The target is an SLH domain-containing protein from Brevibacillus, possibly a single domain of it. The site considered here is a largely helical surface that mixes charged and nonpolar side chains, and the binder is a nanobody of 116 residues.

Target sequence: MGKYGDTALMTMKLVESQEASSPLEAWERASIHMFGAGTASQKKGCPKSAFFGLCEEGFVRGIEPGSYTTSVDNKAYALQAVEWLKKNPSLSPKPTQLWKALHIPKSHNNQMDVVLSLWNHGYIDR

Starting nanobody: EVQLVESGGGLVQAGGSLGLSCSASGLTGSINISGWYRQAPGKQREFVARIFSNGLTDYADTVKGRFTISRDNAKNTVYLQMNSLKPEDTAVYYCSSIVSGSGRYWGQGTLVTVSS

Predicted starting complex, target first:
């Protein structure tokens, strides 16, 4: 579980504790903690958009559905991953294995780190 | 502009079947996900079914085994086959599509009424 998975978990903790006033603020603070403010890693859009794409569709326990991201591609990848995990509940893939299983014709960019972190820690209903 | 148009709604007796379709026009990119949602009187809109660009499908528990989502990419049309209909399936059914590089779009809805 990489730093982007850890960013997702810290985001959830900040939301649960009410230390952040919104999920967007929580992700901003968590990513700054993990990567330092203003770095390329802190600003990386793919894992952030995967996280908020799930939130928009109501998949993340504790975060209301809504409008959190304008990225539709990373939302679609995250949703496909959740569906794959629901259809294969006895498997425990690594992020790159999950990405490969979805047959997406693009390079993985930490979207699955976020999905698997939330899945493995019970933030997505099985 | 992207437009989604549902058709196929109507009145059907419990135990019956009904097929819905949703045609997309004005697309500015490929469709990543298409789906069906429904809203019964006095209730919030709820997820029914979705189909991903890679062919994976997802269904709400309340419709699994009774409803089938499918798609015809050449016609940019998504379908919902509804079998073994129950009065609780009565709702306005909305199609929705997420279009790459663009956004999420909704149809205006089609009413399905299931009489006992």
């Amino acid at each position: 579980m990489g730093k982007y998975g850890d960013t997702a978990l810290m985001t959830m903790k900040l939301v649960e504790s009410q230390e952040a006033s919104s999920p967007l603020e929580a992700w901003e603070r968590a990513s700054i903690h993990m990567f330092g403010a203003g770095t390329a890693s802190q600003k990386k859009g793919c894992p952030k958009s995967a996280f908020f794409g799930l939130c928009e569709e109501g998949f993340v326990r504790g975060i209301e559905p809504g409008s959190y991201t304008t990225s539709v591609d990373n939302k679609a990848y995250a949703l496909q991953a959740v569906e794959w995990l629901k259809k294969n509940p006895s498997l425990s893939p690594k992020p790159t294995q999950l990405w490969k299983a979805l047959h997406i014709p693009k390079s993985h960019n930490n979207q699955m780190d976020v999905v698997l972190s939330l899945w493995n820690h019970g933030y997505i209903d099985r | 502009e992207v437009q989604l148009v549902e058709s196929g709604g109507g009145l059907v007796q419990a135990g019956g079947s009904l097929g819905l379709s949703c045609s997309a026009s004005g697309l500015t990119g490929s469709i990543n996900i298409s789906g069906w949602y429904r809203q019964a009187p006095g209730k919030q809109r709820e997820f029914v079914a979705r189909i991903f660009s890679n062919g994976l499908t997802d269904y709400a528990d309340t419709v699994k085994g009774r409803f089938t989502i499918s798609r015809d990419n050449a016609k940019n049309t998504v379908y919902l086959q509804m079998n073994s209909l129950k009065p609780e399936d009565t709702a306005v059914y909305y199609c929705s599509s997420i279009v790459s590089g663009s956004g999420r779009y909704w149809g205006q809805g089609t009413l399905v009424t299931v009489s006992s």

Residues are numbered sequentially along each chain, not by an antibody scheme. All structures are computed, and every binding outcome is a prediction, not a measurement. Each variant is built on and compared with the working design, the best one so far.

## Variant 1: position 98

With methionine in place of Ile98 in CDR3, the interface is predicted to be far more stable. The starting nanobody has no reliable placement on the target, whereas this variant settles with Met98 against target Lys75. In this background, a longer, flexible side chain may reach the lysine's hydrocarbon stem more easily. The variant becomes the working design.

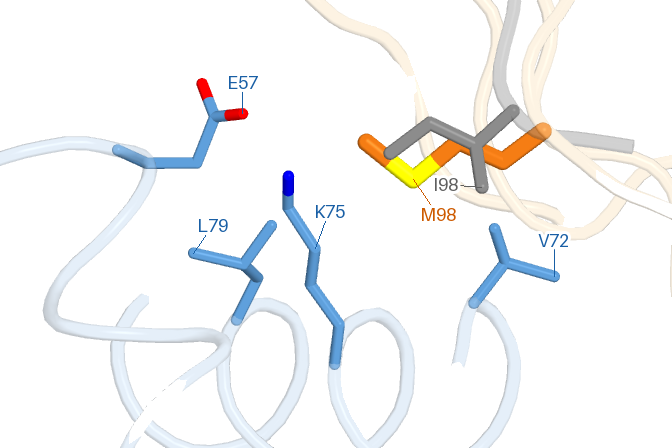
Methionine (orange) in place of Ile98 (gray), with target Glu57, Val72, Lys75 and Leu79 in blue. Dashes in these pictures mark polar contacts in a single prediction; the description keeps to bonds found in a majority of the models.

## Variant 2: position 102

With isoleucine in place of Ser102 in CDR3, the nanobody is expected to bind less avidly. The serine has no lasting contact, and the isoleucine only grazes target Val72, so it probably adds nonpolar surface without burying much of it. Ser102 stays.

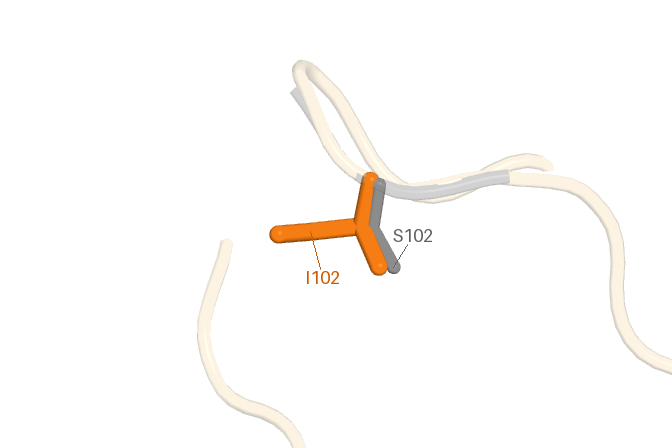
Isoleucine in place of Ser102, with no target residue near enough to draw.

## Variant 3: positions 33, 52 and 101

Threonine in place of Ile33, leucine in place of Phe52 and serine in place of Gly101 are together predicted to be very detrimental to binding. In the working design, Ile33 rests on target Ala76 and Leu79, Phe52 covers target Leu79, Gln80 and Glu83, and the Gly101 backbone hydrogen-bonds to target Asp73. The variant has no dependable placement and is dropped. With all three CDRs changed, no single mutation can be blamed.

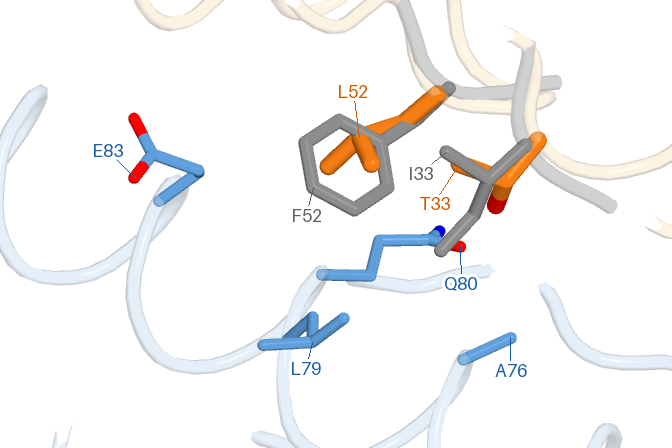
Leucine in place of Phe52 and threonine in place of Ile33, overlaid on the earlier pose, with target Ala76, Leu79, Gln80 and Glu83.

## Variant 4: position 50

The predicted affinity with leucine in place of Arg50 in CDR2 trails far behind that of the working design. Arg50 forms a salt bridge with target Glu57 and lies against target Phe59. Leucine has neither the charge nor the reach, which may explain why the docking becomes uncertain. Arg50 is kept.

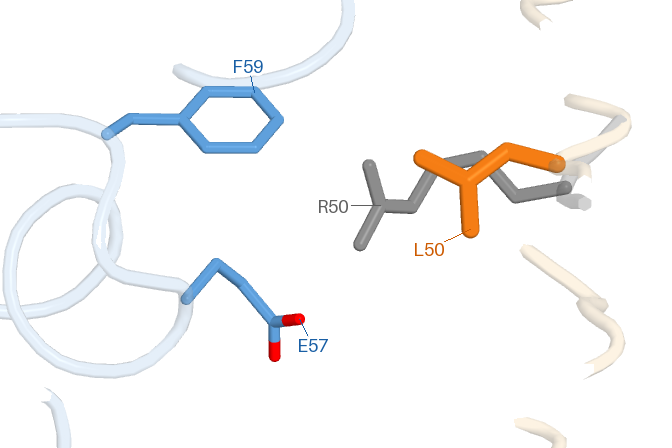
Leucine in place of Arg50, with target Glu57 and Phe59.

## Variant 5: position 56

For isoleucine in place of Leu56 in CDR2, computed affinity worsens. Leucine touches target Glu83, Trp84 and Lys87, while isoleucine retains only Glu83. The two are isomers, so the likely cause is shape: isoleucine branches closer to the backbone. Leu56 remains.

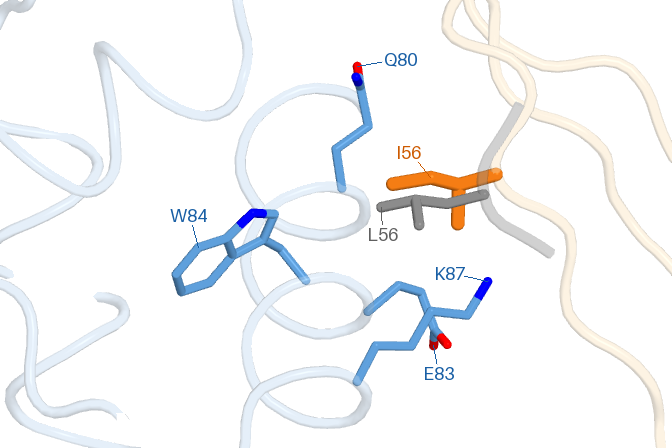
Isoleucine in place of Leu56, with target Gln80, Glu83, Trp84 and Lys87.

## Variant 6: positions 52, 54 and 104

With leucine in place of Phe52, serine in place of Asn54 and tyrosine in place of Arg104, the modelled nanobody holds the target far less firmly. The mutations remove the ring lying over target Leu79, Gln80 and Glu83, the asparagine touching target Gln80, and a salt bridge to target Glu57. No trustworthy binding position emerges. Any of these losses could contribute, and all three mutations are discarded.

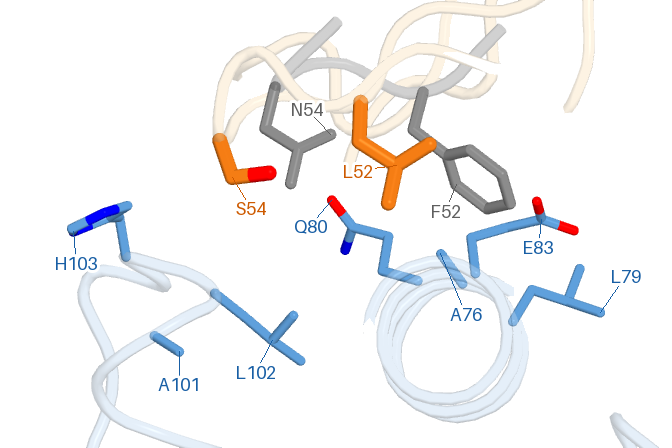
Leucine in place of Phe52 and serine in place of Asn54, with target residues including Ala76, Leu79, Gln80 and Glu83.

## Variant 7: position 100

The interface with lysine in place of Ser100 in CDR3 is predicted to be far less stable. Serine hydrogen-bonds to target Asp73, whereas lysine merely brushes it and forms no salt bridge. Opposite charges pair well only when geometry allows, and lysine may be too long here. Ser100 is retained.

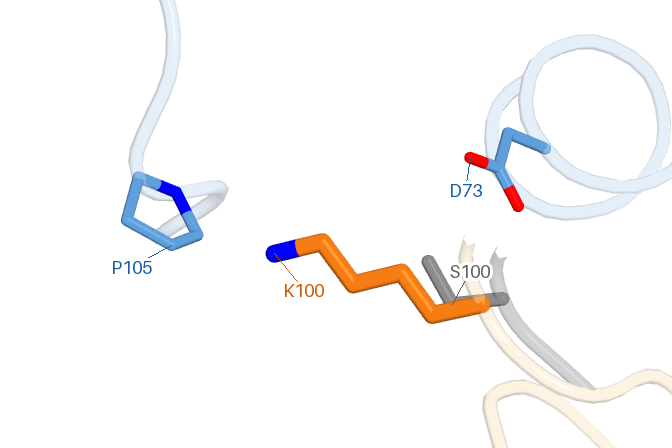
Lysine in place of Ser100, with target Asp73 and Pro105.

## Variant 8: positions 56, 57 and 104

With alanine in place of Leu56, asparagine in place of Thr57 and phenylalanine in place of Arg104, the nanobody is expected to bind far less avidly. Beforehand, Leu56 meets target Glu83, Trp84 and Lys87, the Thr57 backbone hydrogen-bonds to target Lys87, and Arg104 pairs with target Glu57. Afterwards the nanobody cannot be placed with confidence, perhaps because it loses both packing and charge. The working design stands.

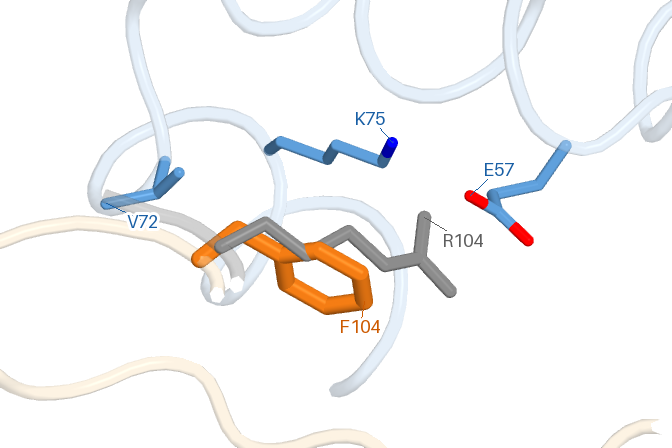
Phenylalanine in place of Arg104, overlaid on the earlier pose, with target Glu57, Val72 and Lys75.

## Variant 9: position 52

Applied alone, isoleucine in place of Phe52 in CDR2 is predicted to be very detrimental to binding. The phenyl ring spreads across target Leu79, Gln80 and Glu83, and without it no convincing complex forms. Hydrophobicity alone seems insufficient, and a broad, flat side chain probably suits this helix face better. Phe52 stays.

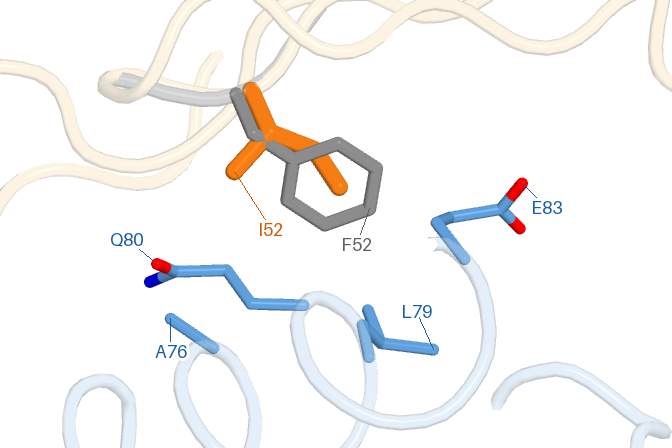
Isoleucine in place of Phe52, with target Ala76, Leu79, Gln80 and Glu83.

## Variant 10: position 104

The computed affinity with leucine in place of Arg104 in CDR3 falls far short of the working design's. Arginine bridges to target Glu57 but also sits near the like charge of target Lys75. Leucine removes both interactions and leaves the placement unresolved, suggesting that the attraction outweighs the repulsion. Arg104 is kept.

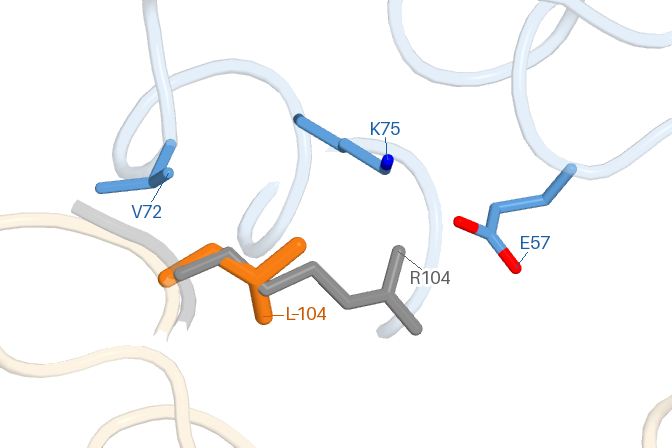
Leucine in place of Arg104, overlaid on the earlier pose, with target Glu57, Val72 and Lys75.

## Variant 11: position 52

For tryptophan in place of Phe52, predicted affinity worsens. Tryptophan preserves the contacts with target Leu79, Gln80 and Glu83 and adds a hydrogen bond to the backbone of target Ala76. However, the nanobody's Leu56 loses contact with target Trp84. The larger ring may disturb neighbouring packing enough to outweigh the new bond, and it is not adopted.

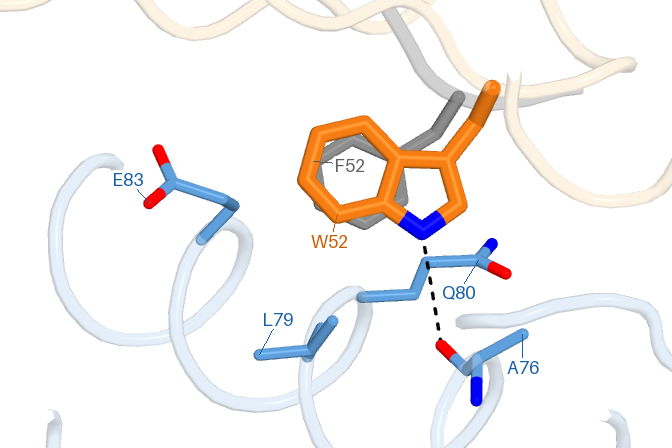
Tryptophan in place of Phe52, with target Ala76, Leu79, Gln80 and Glu83.

## Variant 12: position 32

With leucine in place of Asn32 in CDR1, the modelled nanobody holds the target more firmly. Asparagine hydrogen-bonds to target Asp73 and touches target Ala76, while leucine nestles against both without that bond. Burying nonpolar surface may be worth more here than a hydrogen bond for which water competes. Leu32 joins Met98 in the working design.

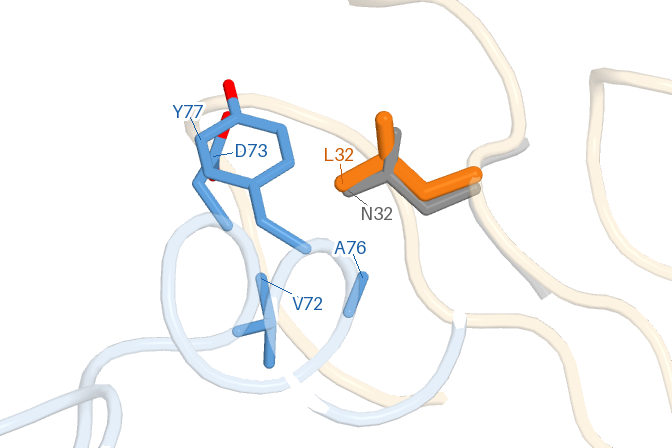
Leucine in place of Asn32, with target Val72, Asp73, Ala76 and Tyr77.

## Variant 13: positions 54, 98 and 100

With glycine in place of Asn54, isoleucine in place of Met98 and threonine in place of Ser100, the interface is predicted to be more stable. The nanobody shifts on the target. Where Asn54 touches target Gln80, Gly54 makes backbone hydrogen bonds to target Glu83 and Lys87. Residue 98 exchanges target Val72 and Lys75 for Glu57, and residue 100 gives up its bond to target Asp73, keeping no regular contact.

Elsewhere, Leu32 leaves target Asp73 and gains Leu79 and Gln80, Ile33 loses target Ala76, and Arg50 trades its salt bridge with target Glu57 for a hydrogen bond to that residue's backbone.

Glycine's flexibility may permit the new arrangement, but its effect is not isolated. The return of Ile98 suggests that methionine's earlier advantage depends on context. All three mutations carry forward.

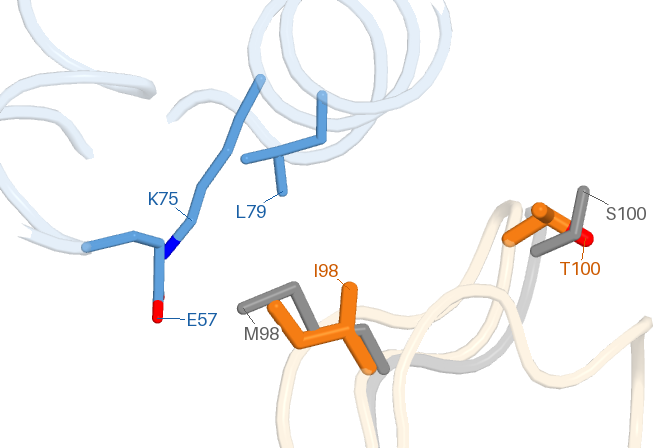
Isoleucine in place of Met98 and threonine in place of Ser100, the old binder overlaid on the new pose, with target Glu57, Lys75 and Leu79.

## Variant 14: positions 33, 52 and 103

With leucine in place of both Ile33 and Phe52, and phenylalanine in place of Gly103, the nanobody is expected to bind far less avidly. Residue 33 loses target Leu79, and residue 52 keeps target Glu83 but loses Phe59. Phe103 presses on target Val72, which glycine hardly reaches, yet this apparently fails to compensate. None of the three is kept.

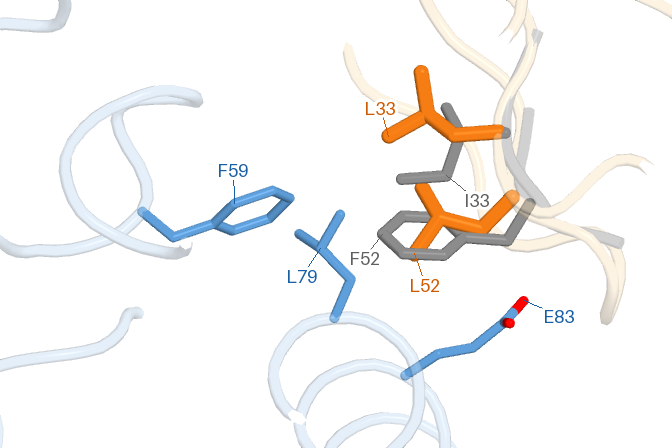
Leucine in place of both Phe52 and Ile33, with target Phe59, Leu79 and Glu83.

## Variant 15: positions 54, 56 and 98

Tryptophan in place of Gly54, arginine in place of Leu56 and phenylalanine in place of Ile98 are jointly predicted to be very detrimental to binding. In the working design, the Gly54 and Leu56 backbones bond to target Glu83, Leu56 leans on target Glu83 and Lys86, and Ile98 meets target Glu57. Three larger side chains may crowd this arrangement, but the variant docks too uncertainly for contacts to show the cause. It is set aside.

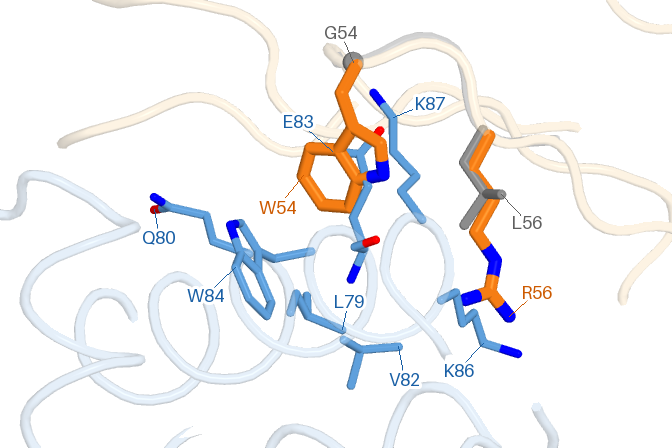
Tryptophan in place of Gly54 and arginine in place of Leu56, overlaid on the earlier pose, with target residues including Glu83, Trp84, Lys86 and Lys87.

## What the predictions favor

The best design is variant 13, predicted to bind far better than the start and modelled with confidence. Its net changes are Leu32, Gly54 and Thr100.

Final nanobody: EVQLVESGGGLVQAGGSLGLSCSASGLTGSILISGWYRQAPGKQREFVARIFSGGLTDYADTVKGRFTISRDNAKNTVYLQMNSLKPEDTAVYYCSSIVTGSGRYWGQGTLVTVSS

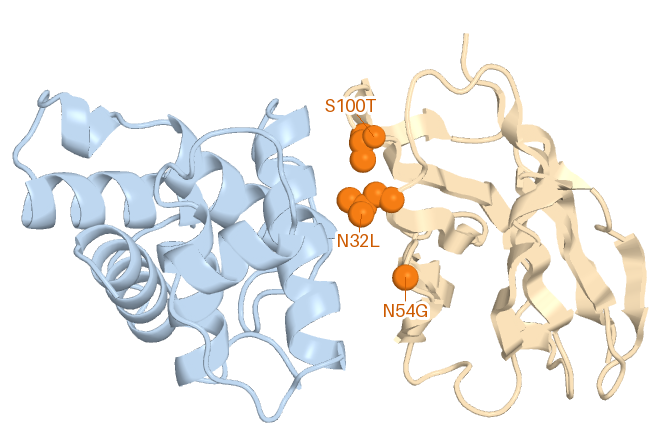
The final complex, with the target pale blue, the binder pale orange and side chains that differ from the start as orange spheres.

The predictions favor a binder that covers the target's Ala76, Leu79 and Phe59 with well-fitted nonpolar side chains: leucine at 32, isoleucine at 33 and phenylalanine at 52. Around target Glu57, they favor arginine at 50 and 104, accompanied by a hydrogen bond from framework Tyr37 and packing from residue 98, whose best side chain seems to depend on the pose. Target Glu83 is met by the binder's backbone at Gly54, Gly55 and Leu56, with Gly54 also bonding to target Lys87 and the leucine resting on target Lys86.

They disfavor uncharged replacements for either arginine, an aliphatic side chain or a larger ring at 52, isoleucine at 56 or 102, lysine at 100, and added bulk at 54, 56 and 98 together.